Client: This site mixes hydrophobic and aromatic side chains on its strands with charged ones on its strands and loops. How should a small helical binder cover the greasy parts while accommodating the charges?

The target is the bacterial RhsC element core protein RshC, possibly just one domain of it: MWPDNRIARDAHYLYRYDRHGRLTEKTDLIPEGVIRTDDERTHRYHYDSQHRLVHYTRTQYAEPLVESRYLYDPLGRRVAKRVWRRERDLTGWMSLSRKPQVTWYGWDGDRLTTIQNDRSRIQTIYQPGSFTPLIRV

The starting design is an 84-residue minibinder: GSELEKEVKELFKKYVGDKGYIDESEVDEFAAKVAELVVKLAKEKGSTKSDAEIINRLLMILDLEEDLSNLSKDSLKALLKSVI

A model of the two together, with the target as the first chain:
């Protein structure tokens, strides 16, 4: 599934893998010889039994910065990505948002036809006579 | 050959430029454009994988490289080749 040449560390990251060789953690590092104290962020990745990414988190000092979850249809096509990001709540505390930012993926058979979220709708197929063809730049 | 290089240059210019990374707000649009390209390239090389399999691999690679920093034209081309 993943490349045979797994690395444990490079100039930017420390990497950890599960028993199947899939990346499960990535921690920010400063290049060798310069050690940053205290600001490391940790990315964590979780997979289902079909080896598809289903959950991602990013933390700093155990405080959540980002959480993502990914939804697939029975044909294995990604249909949604939900992202919760840290924001200030009504009491002034920083925490993950109550509602996620959602990206929807639309498919026609095997073809990805749309990507849509709260801010925009992106079509991957240009249609003659369309009003705003976002897919041809 | 020169068509791939041209498409990579256009993608790089639009989404990366001199800053060397892709804005988080543009990652989904970038994914849509790259999806069309990688499917085209895979089929031209005789791939028997479905479009969905190719696109799912692309989306997974982009999620693992969430902020897509330190991109060059060469590394963008390498990323596209790694999908197919």
């Amino acid at each position: 599934m993943w490349p045979d040449n797994r690395i444990a560390r490079d100039a930017h990251y420390l990497y950890r893998y599960d028993r199947h060789g899939r990346l499960t953690e990535k921690t920010d590092l400063i290049p060798e010889g310069v050690i940053r104290t205290d600001d490391e962020r940790t990315h964590r990745y979780h997979y289902d039994s079909q080896h598809r990414l289903v959950h991602y988190t990013r933390t700093q000092y155990a405080e959540p910065l980002v959480e993502s979850r990914y939804l697939y249809d029975p044909l294995g096509r990604r249909v949604a990505k939900r992202v919760w990001r840290r924001e200030r709540d009504l009491t002034g505390w920083m925490s993950l948002s109550r509602k996620p930012q959602v990206t929807w993926y639309g498919w026609d058979g095997d073809r990805l036809t749309t990507i849509q979220n709260d801010r925009s709708r992106i079509q991957t197929i240009y249609q003659p006579g369309s009003f705003t063809p976002l897919i041809r730049v | 050959g020169s068509e791939l290089e041209k498409e990579v240059k256009e993608l790089f210019k639009k989404y990366v430029g001199d800053k060397g990374y892709i804005d988080e707000s543009e990652v989904d649009e970038f994914a849509a454009k790259v999806a069309e390209l990688v499917v085209k390239l895979a089929k031209e090389k005789g791939s028997t994988k479905s479009d969905a399999e190719i696109i799912n691999r692309l989306l997974m690679i982009l999620d693992l490289e969430e902020d897509l920093s330190n991109l060059s034209k060469d590394s963008l081309k390498a990323l596209l080749k790694s999908v197919i």

Consultant: We can take it trial by trial, comparing each variant with the template, the best design so far. All structures and outcomes here are computed, and none is measured.

Client: What do Ala52→Asn and Asp63→Tyr do, both in the binder's third helix?

Consultant: They are predicted to impair binding severely, and no reliable complex emerges. In the template, Ala52 rests against the target's Trp107 and Asp110, while Asp63 forms salt bridges with its Arg78 and Lys81. Tyrosine cannot supply that charge, and asparagine may suit the first spot poorly, but either could be responsible.

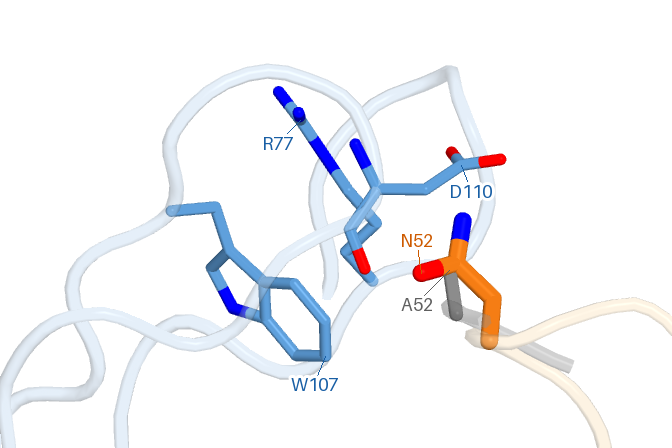
Ala52→Asn, laid onto the earlier pose near Arg77, Trp107 and Asp110, with the old side chain gray, the new one orange and target residues blue. Each close-up shows one of several predicted models, with close polar atoms joined by dashes; the text goes by what most predictions agree on, which may be fewer bonds.

Client: And Glu29→Ala, in the second helix, with Ala52→Val?

Consultant: This pair is expected to help, and both enter the template. The binder adopts a different pose. Position 29 gives up its contact with the target's Ile122, and Val52 lies against Arg77 and Asp110. Valine may fit well against the carbon portions of those side chains, though the credit cannot be divided.

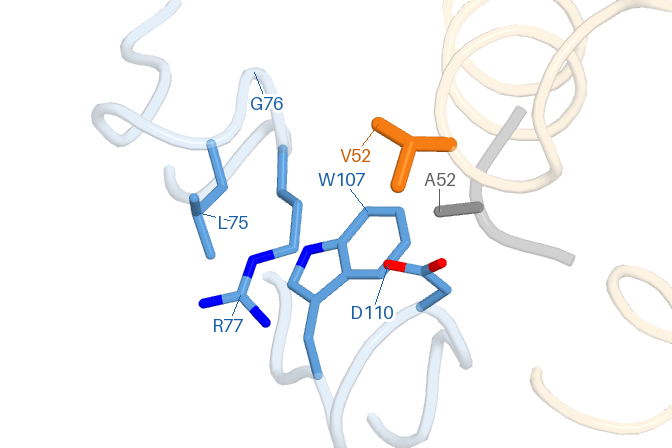
Ala52→Val near the target's Leu75, Gly76, Arg77, Trp107 and Asp110.

Client: What about Val52→Gln?

Consultant: Predicted binding is sharply reduced, with no dependable pose left. Valine's fit against the target's Arg77 and Asp110 apparently cannot be matched by a longer, polar side chain. With alanine also tolerated, I infer that this position prefers something small and nonpolar.

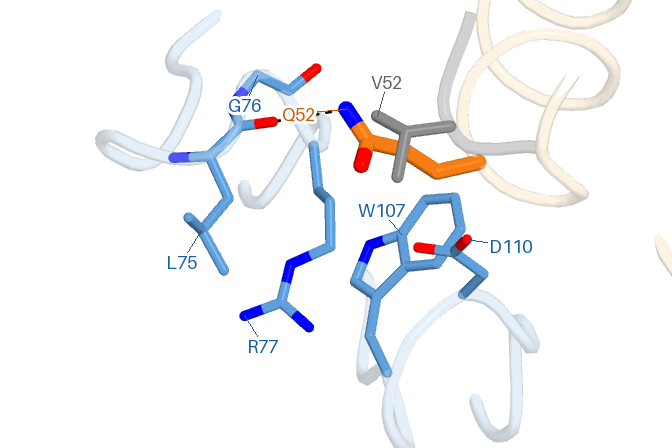
Val52→Gln near the target's Leu75, Gly76, Arg77, Trp107 and Asp110.

Client: How does Gly20→Met fare, in a binder loop?

Consultant: Predicted binding is essentially unchanged, so glycine stays. Neither residue makes lasting contact with the target, although the pose shifts and the binder's Asp63 loses touch with Tyr70.

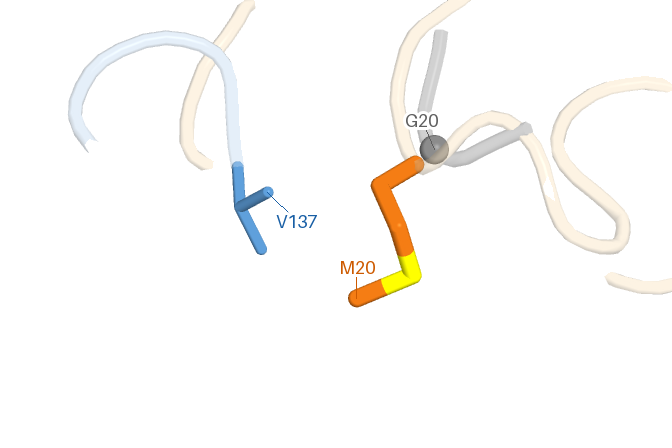
Gly20→Met near the target's Val137, with the old binder laid onto the new pose.

Client: What happens with Asp63→Asn and, in the fourth helix, Glu66→Asp?

Consultant: Together they are expected to hurt badly, leaving no credible complex. Asp63 pairs with the target's Arg78 and Lys81, and Glu66 with its Arg58. Asparagine removes one negative charge, and aspartate shortens the reach of the other. Both variants lacking Asp63 lose their pose, which suggests its charge matters, but each carries a second substitution.

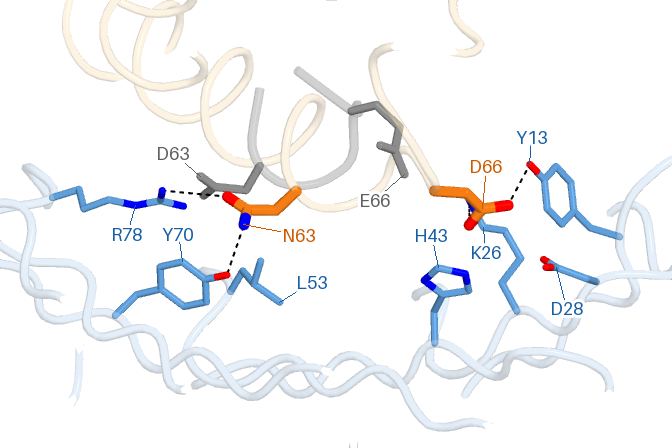
Asp63→Asn and Glu66→Asp, with target residues including His43, Leu53, Tyr70 and Arg78.

Client: And Asp28→Asn, in the second helix?

Consultant: It is predicted to improve binding and is carried forward. Position 28 moves from the target's Thr114 to Ile115, where a neutral amide is plausibly easier to accommodate than a charge. As the pose shifts, the binder's Ala31, Ala32 and Ala35 lose contacts, and its Asp51 comes close to the like-charged target Asp110.

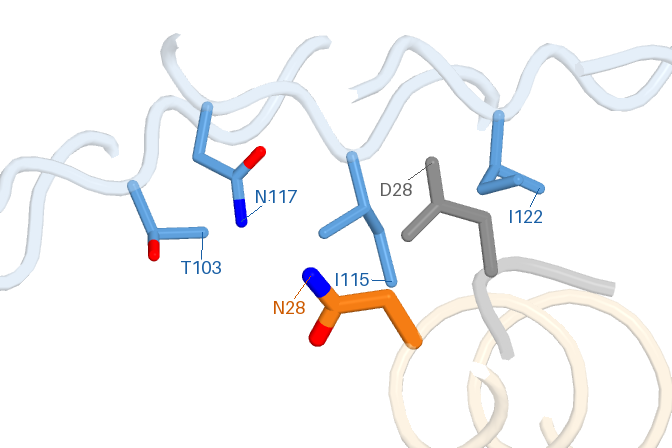
Asp28→Asn near the target's Thr103, Ile115, Asn117 and Ile122, with the old binder laid onto the new pose.

Client: What of Leu64→Met, in the loop after the third helix?

Consultant: It is expected to make little difference, and the template stands. Both side chains lean on the target's Tyr45. The pose shifts and a backbone hydrogen bond to Lys26 appears, without evident benefit.

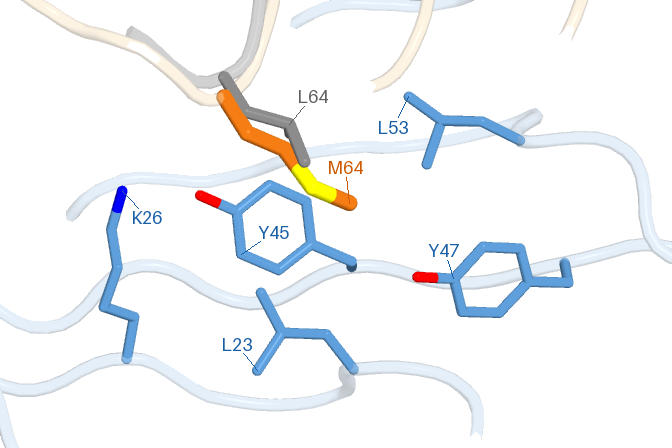
Leu64→Met near the target's Leu23, Lys26, Tyr45, Tyr47 and Leu53.

Client: Suppose Leu64→Met comes with Glu36→Ile, in the second helix?

Consultant: That combination is expected to enhance affinity, and both are kept. Met64 still touches the target's Tyr45 and was neutral alone, which points toward Ile36. Yet Glu36 had a salt bridge to Arg111 and contact with Tyr126, whereas isoleucine has no consistent partner in this model. The contacts do not explain the gain.

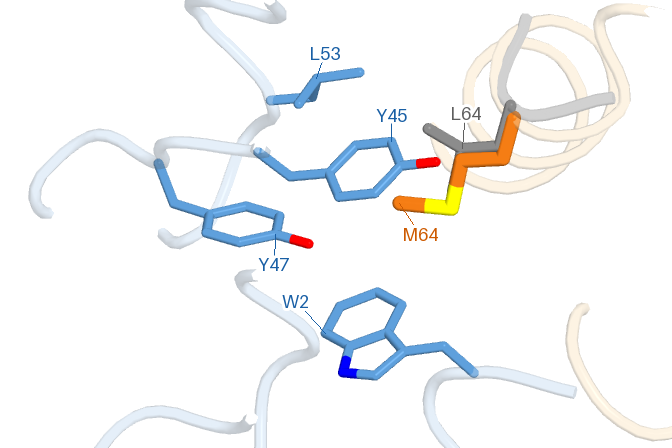
Leu64→Met near the target's Trp2, Tyr45, Tyr47 and Leu53.

Client: What does Asn28→Gln do?

Consultant: It is expected to reduce affinity, so asparagine remains. Glutamine still meets the target's Ile115, but elsewhere the binder's Glu66 loses a hydrogen bond to His43. The extra methylene may disturb how the binder sits, suggesting that length matters here as well as charge.

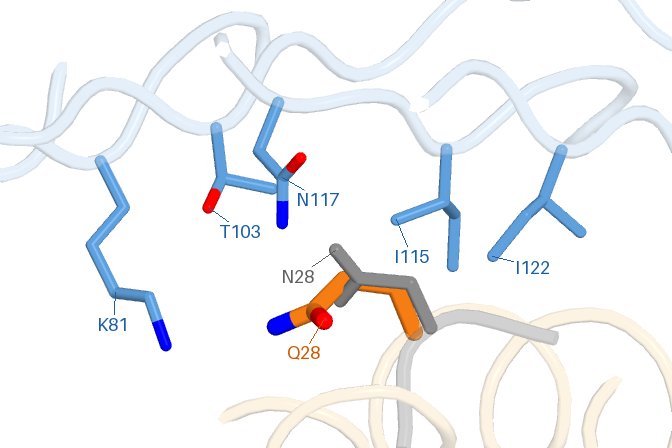
Asn28→Gln near the target's Lys81, Thr103, Ile115, Asn117 and Ile122.

Client: How about Leu59→Phe, in the third helix, with Glu66→Met?

Consultant: Predicted binding stays about level, and neither is adopted. Phenylalanine keeps leucine's contacts with the target's Arg78 and Tyr105 and also reaches Leu112 and Ile115. Methionine forfeits the Arg58 salt bridge and hydrogen bonds to His43 and Tyr56. The pose shifts, so changes may offset one another, but Glu66 seems dispensable in this setting.

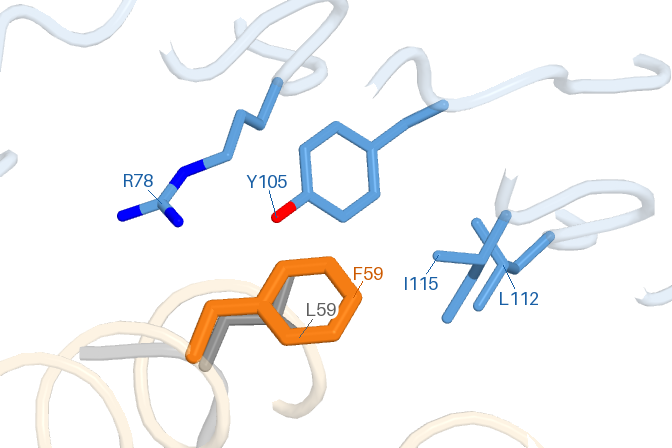
Leu59→Phe near the target's Arg78, Tyr105, Leu112 and Ile115.

Client: And Ala31→Val in the second helix, with Ser82→Asp in the fifth?

Consultant: They are expected neither to help nor to hurt, so the template holds. Valine sits more firmly on the target's Ile115, but the binder's neighboring Ala32 loses that contact. Aspartate drops serine's glancing touch on Trp2. Contacts seem merely to be redistributed.

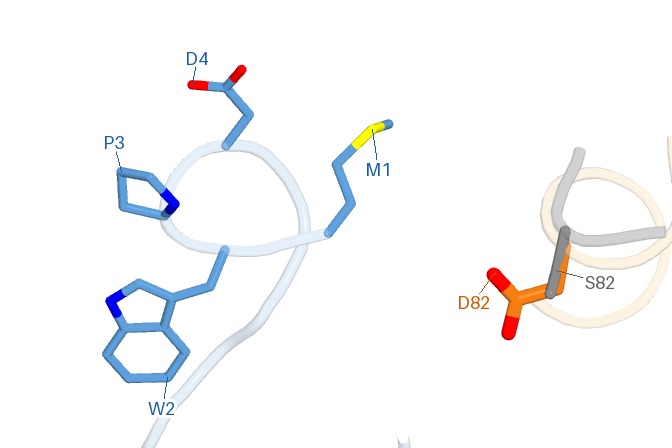
Ser82→Asp near the target's Met1, Trp2, Pro3 and Asp4.

Client: What about Glu10→Arg in the first helix, with Asp51→Asn in the third?

Consultant: These are predicted to improve binding, and both join the template. Asp51 sat near the target's Asp110, like charge against like. Asparagine instead hydrogen-bonds to Asp110 and also rests against Phe131. Relief of repulsion is the likely explanation, since position 10 stays off the interface, though a longer-range effect of arginine cannot be excluded.

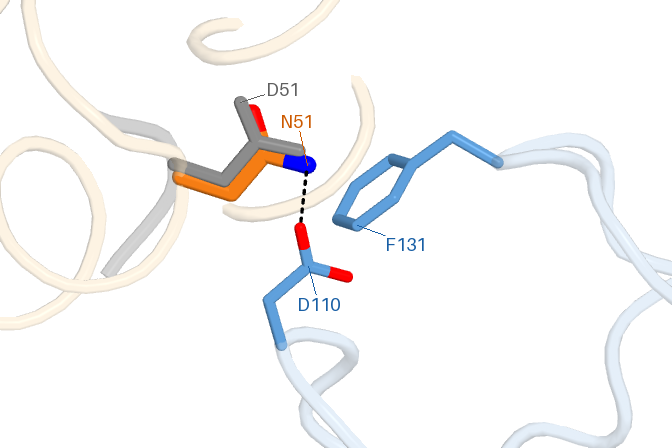
Asp51→Asn near the target's Asp110 and Phe131.

Client: What if Leu59→Phe is paired with Ile61→Leu, in the same helix?

Consultant: Predicted affinity hardly moves, and neither is retained. Position 61 does not engage the target with either side chain. Phe59 adds contact with the target's Ile115, but the binder's Ile55 loses Leu112, and its Asn56 loses a hydrogen bond to the Arg78 backbone.

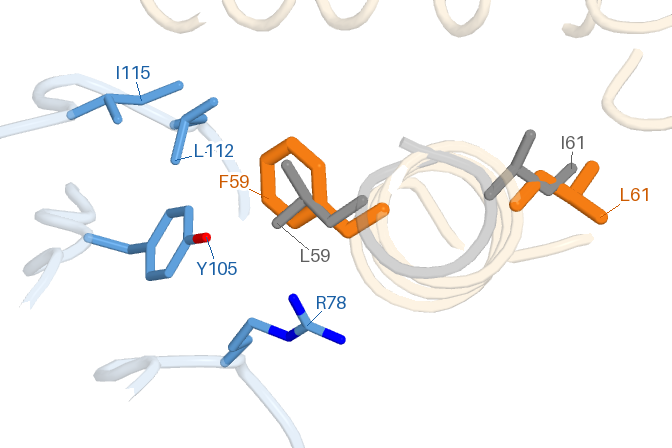
Leu59→Phe and Ile61→Leu, with the target's Arg78, Tyr105, Leu112 and Ile115.

Client: And Arg57→Trp in the third helix, with Asp67→Glu in the fourth?

Consultant: The pair is expected to hurt and is set aside. Arg57 only grazed the target's Met1 and Trp2, while tryptophan lies against Met1 and hydrogen-bonds to its backbone. Glu67 gains hydrogen bonds to His43 and Tyr56, where aspartate had no stable partner. These added contacts do not account for the decline.

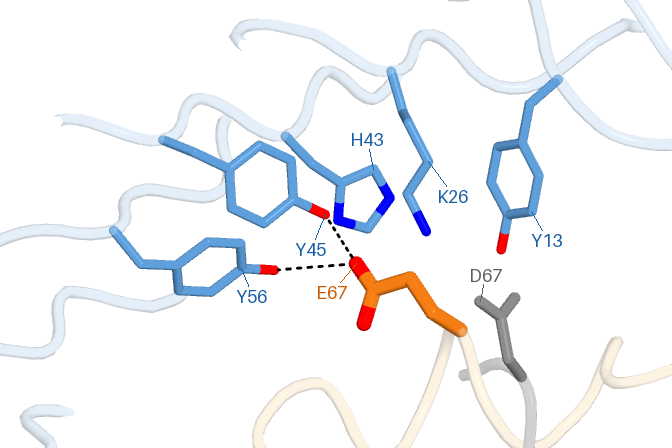
Asp67→Glu near the target's Tyr13, Lys26, His43, Tyr45 and Tyr56.

Client: What do Ser75→Gln and Val83→Ile do, in the fifth helix?

Consultant: Predicted binding is about the same, so neither is kept. Both original residues lie off the interface. Gln75 just brushes the target's Asp10, and Ile83 finds no partner.

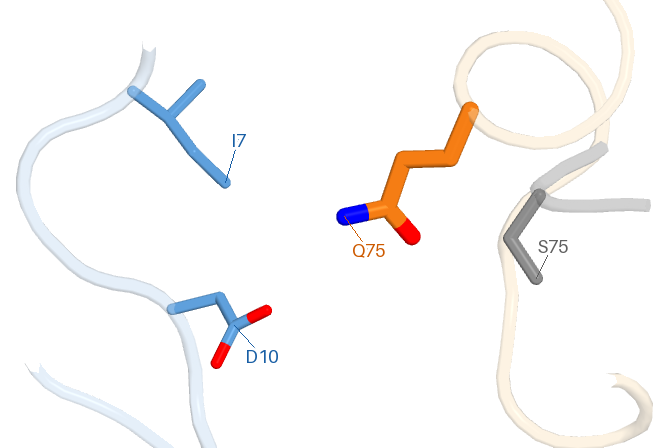
Ser75→Gln near the target's Ile7 and Asp10, with the old binder laid onto the new pose.

Client: How about Phe12→Tyr and Ser25→Asn, in the first and second helices?

Consultant: No real change in affinity is expected, and the template stays. Neither position holds the target before or after. The binder's Glu66 loses its salt bridge with Arg58, another sign that this pairing is optional.

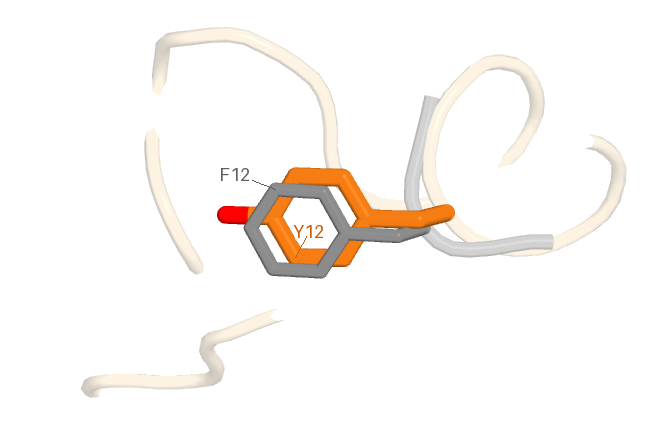
Phe12→Tyr, with no target residue close enough to be drawn.

Client: And Asn51→Ser with Met64→Ile?

Consultant: They leave predicted binding roughly unchanged and are not carried forward. Serine keeps the hydrogen bond to the target's Asp110 but loses Phe131, consistent with a neutral donor being what counts. Ile64 retains Tyr45, adding contact with Trp2 and a backbone hydrogen bond to Lys26.

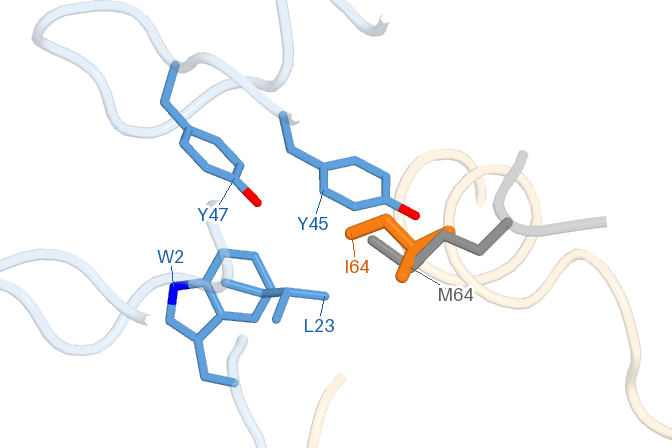
Met64→Ile near the target's Trp2, Leu23, Tyr45 and Tyr47.

Client: What does Leu59→Phe do alone?

Consultant: Predicted binding is again about unchanged, so leucine stays. The ring extends beyond the target's Arg78 and Tyr105 to Leu112 and Ile115, while the binder's Ile36 loses Tyr126. Across all three phenylalanine variants, the extra bulk appears tolerated but unrewarded.

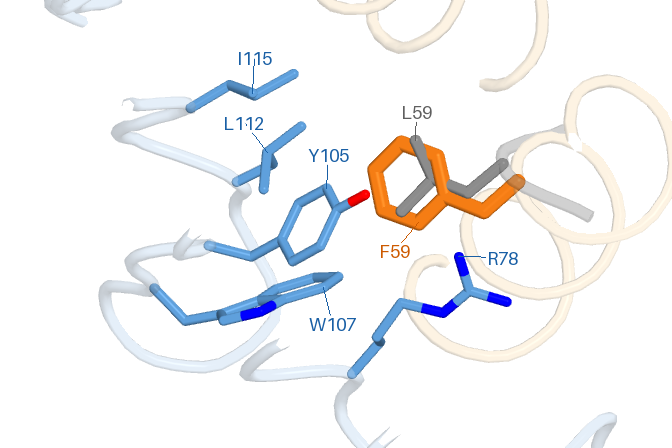
Leu59→Phe near the target's Arg78, Tyr105, Trp107, Leu112 and Ile115.

Client: Which design comes out best overall?

Consultant: The one carrying Glu10→Arg, Asp28→Asn, Glu29→Ala, Glu36→Ile, Asp51→Asn, Ala52→Val and Leu64→Met. It is predicted to bind far better than the starting design, and its interface is modelled with confidence.

Its sequence is: GSELEKEVKRLFKKYVGDKGYIDESEVNAFAAKVAILVVKLAKEKGSTKSNVEIINRLLMILDMEEDLSNLSKDSLKALLKSVI

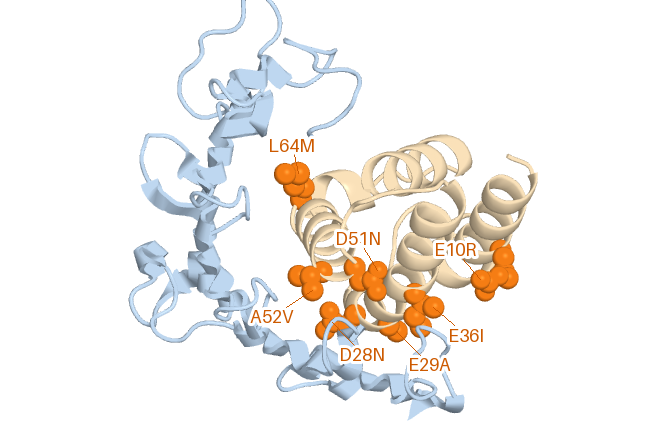
The whole final complex, with the target pale blue, the binder pale orange and side chains that differ from the start as orange spheres.

Client: So what does this target want from a binder?

Consultant: The predictions favor an interface centered on the third helix. That means a neutral hydrogen-bond donor at 51 facing the target's Asp110, a small nonpolar residue at 52, and probably an aspartate at 63 for Arg78 and Lys81. Between them, the binder's Ile55, Leu59 and Met60 cover the target's Trp107, Leu112, Tyr105 and Leu53, while Asn56 hydrogen-bonds to the backbone of Gly76 and Arg78.

On the flanks, they favor a short neutral amide at 28 against the target's Ile115, and leucine, methionine or isoleucine at 64 against Tyr45. In the final model, the binder's Ile36 reaches Tyr126 and Pro133, and its Val39 meets Phe131. Its Glu66 pairs with Arg58 but appears less critical.

The predictions argue against an acid at 51 or 28, glutamine at 52 or 28 and, more tentatively, removing the charge at 63. They also give no reason to add bulk simply to make more contacts.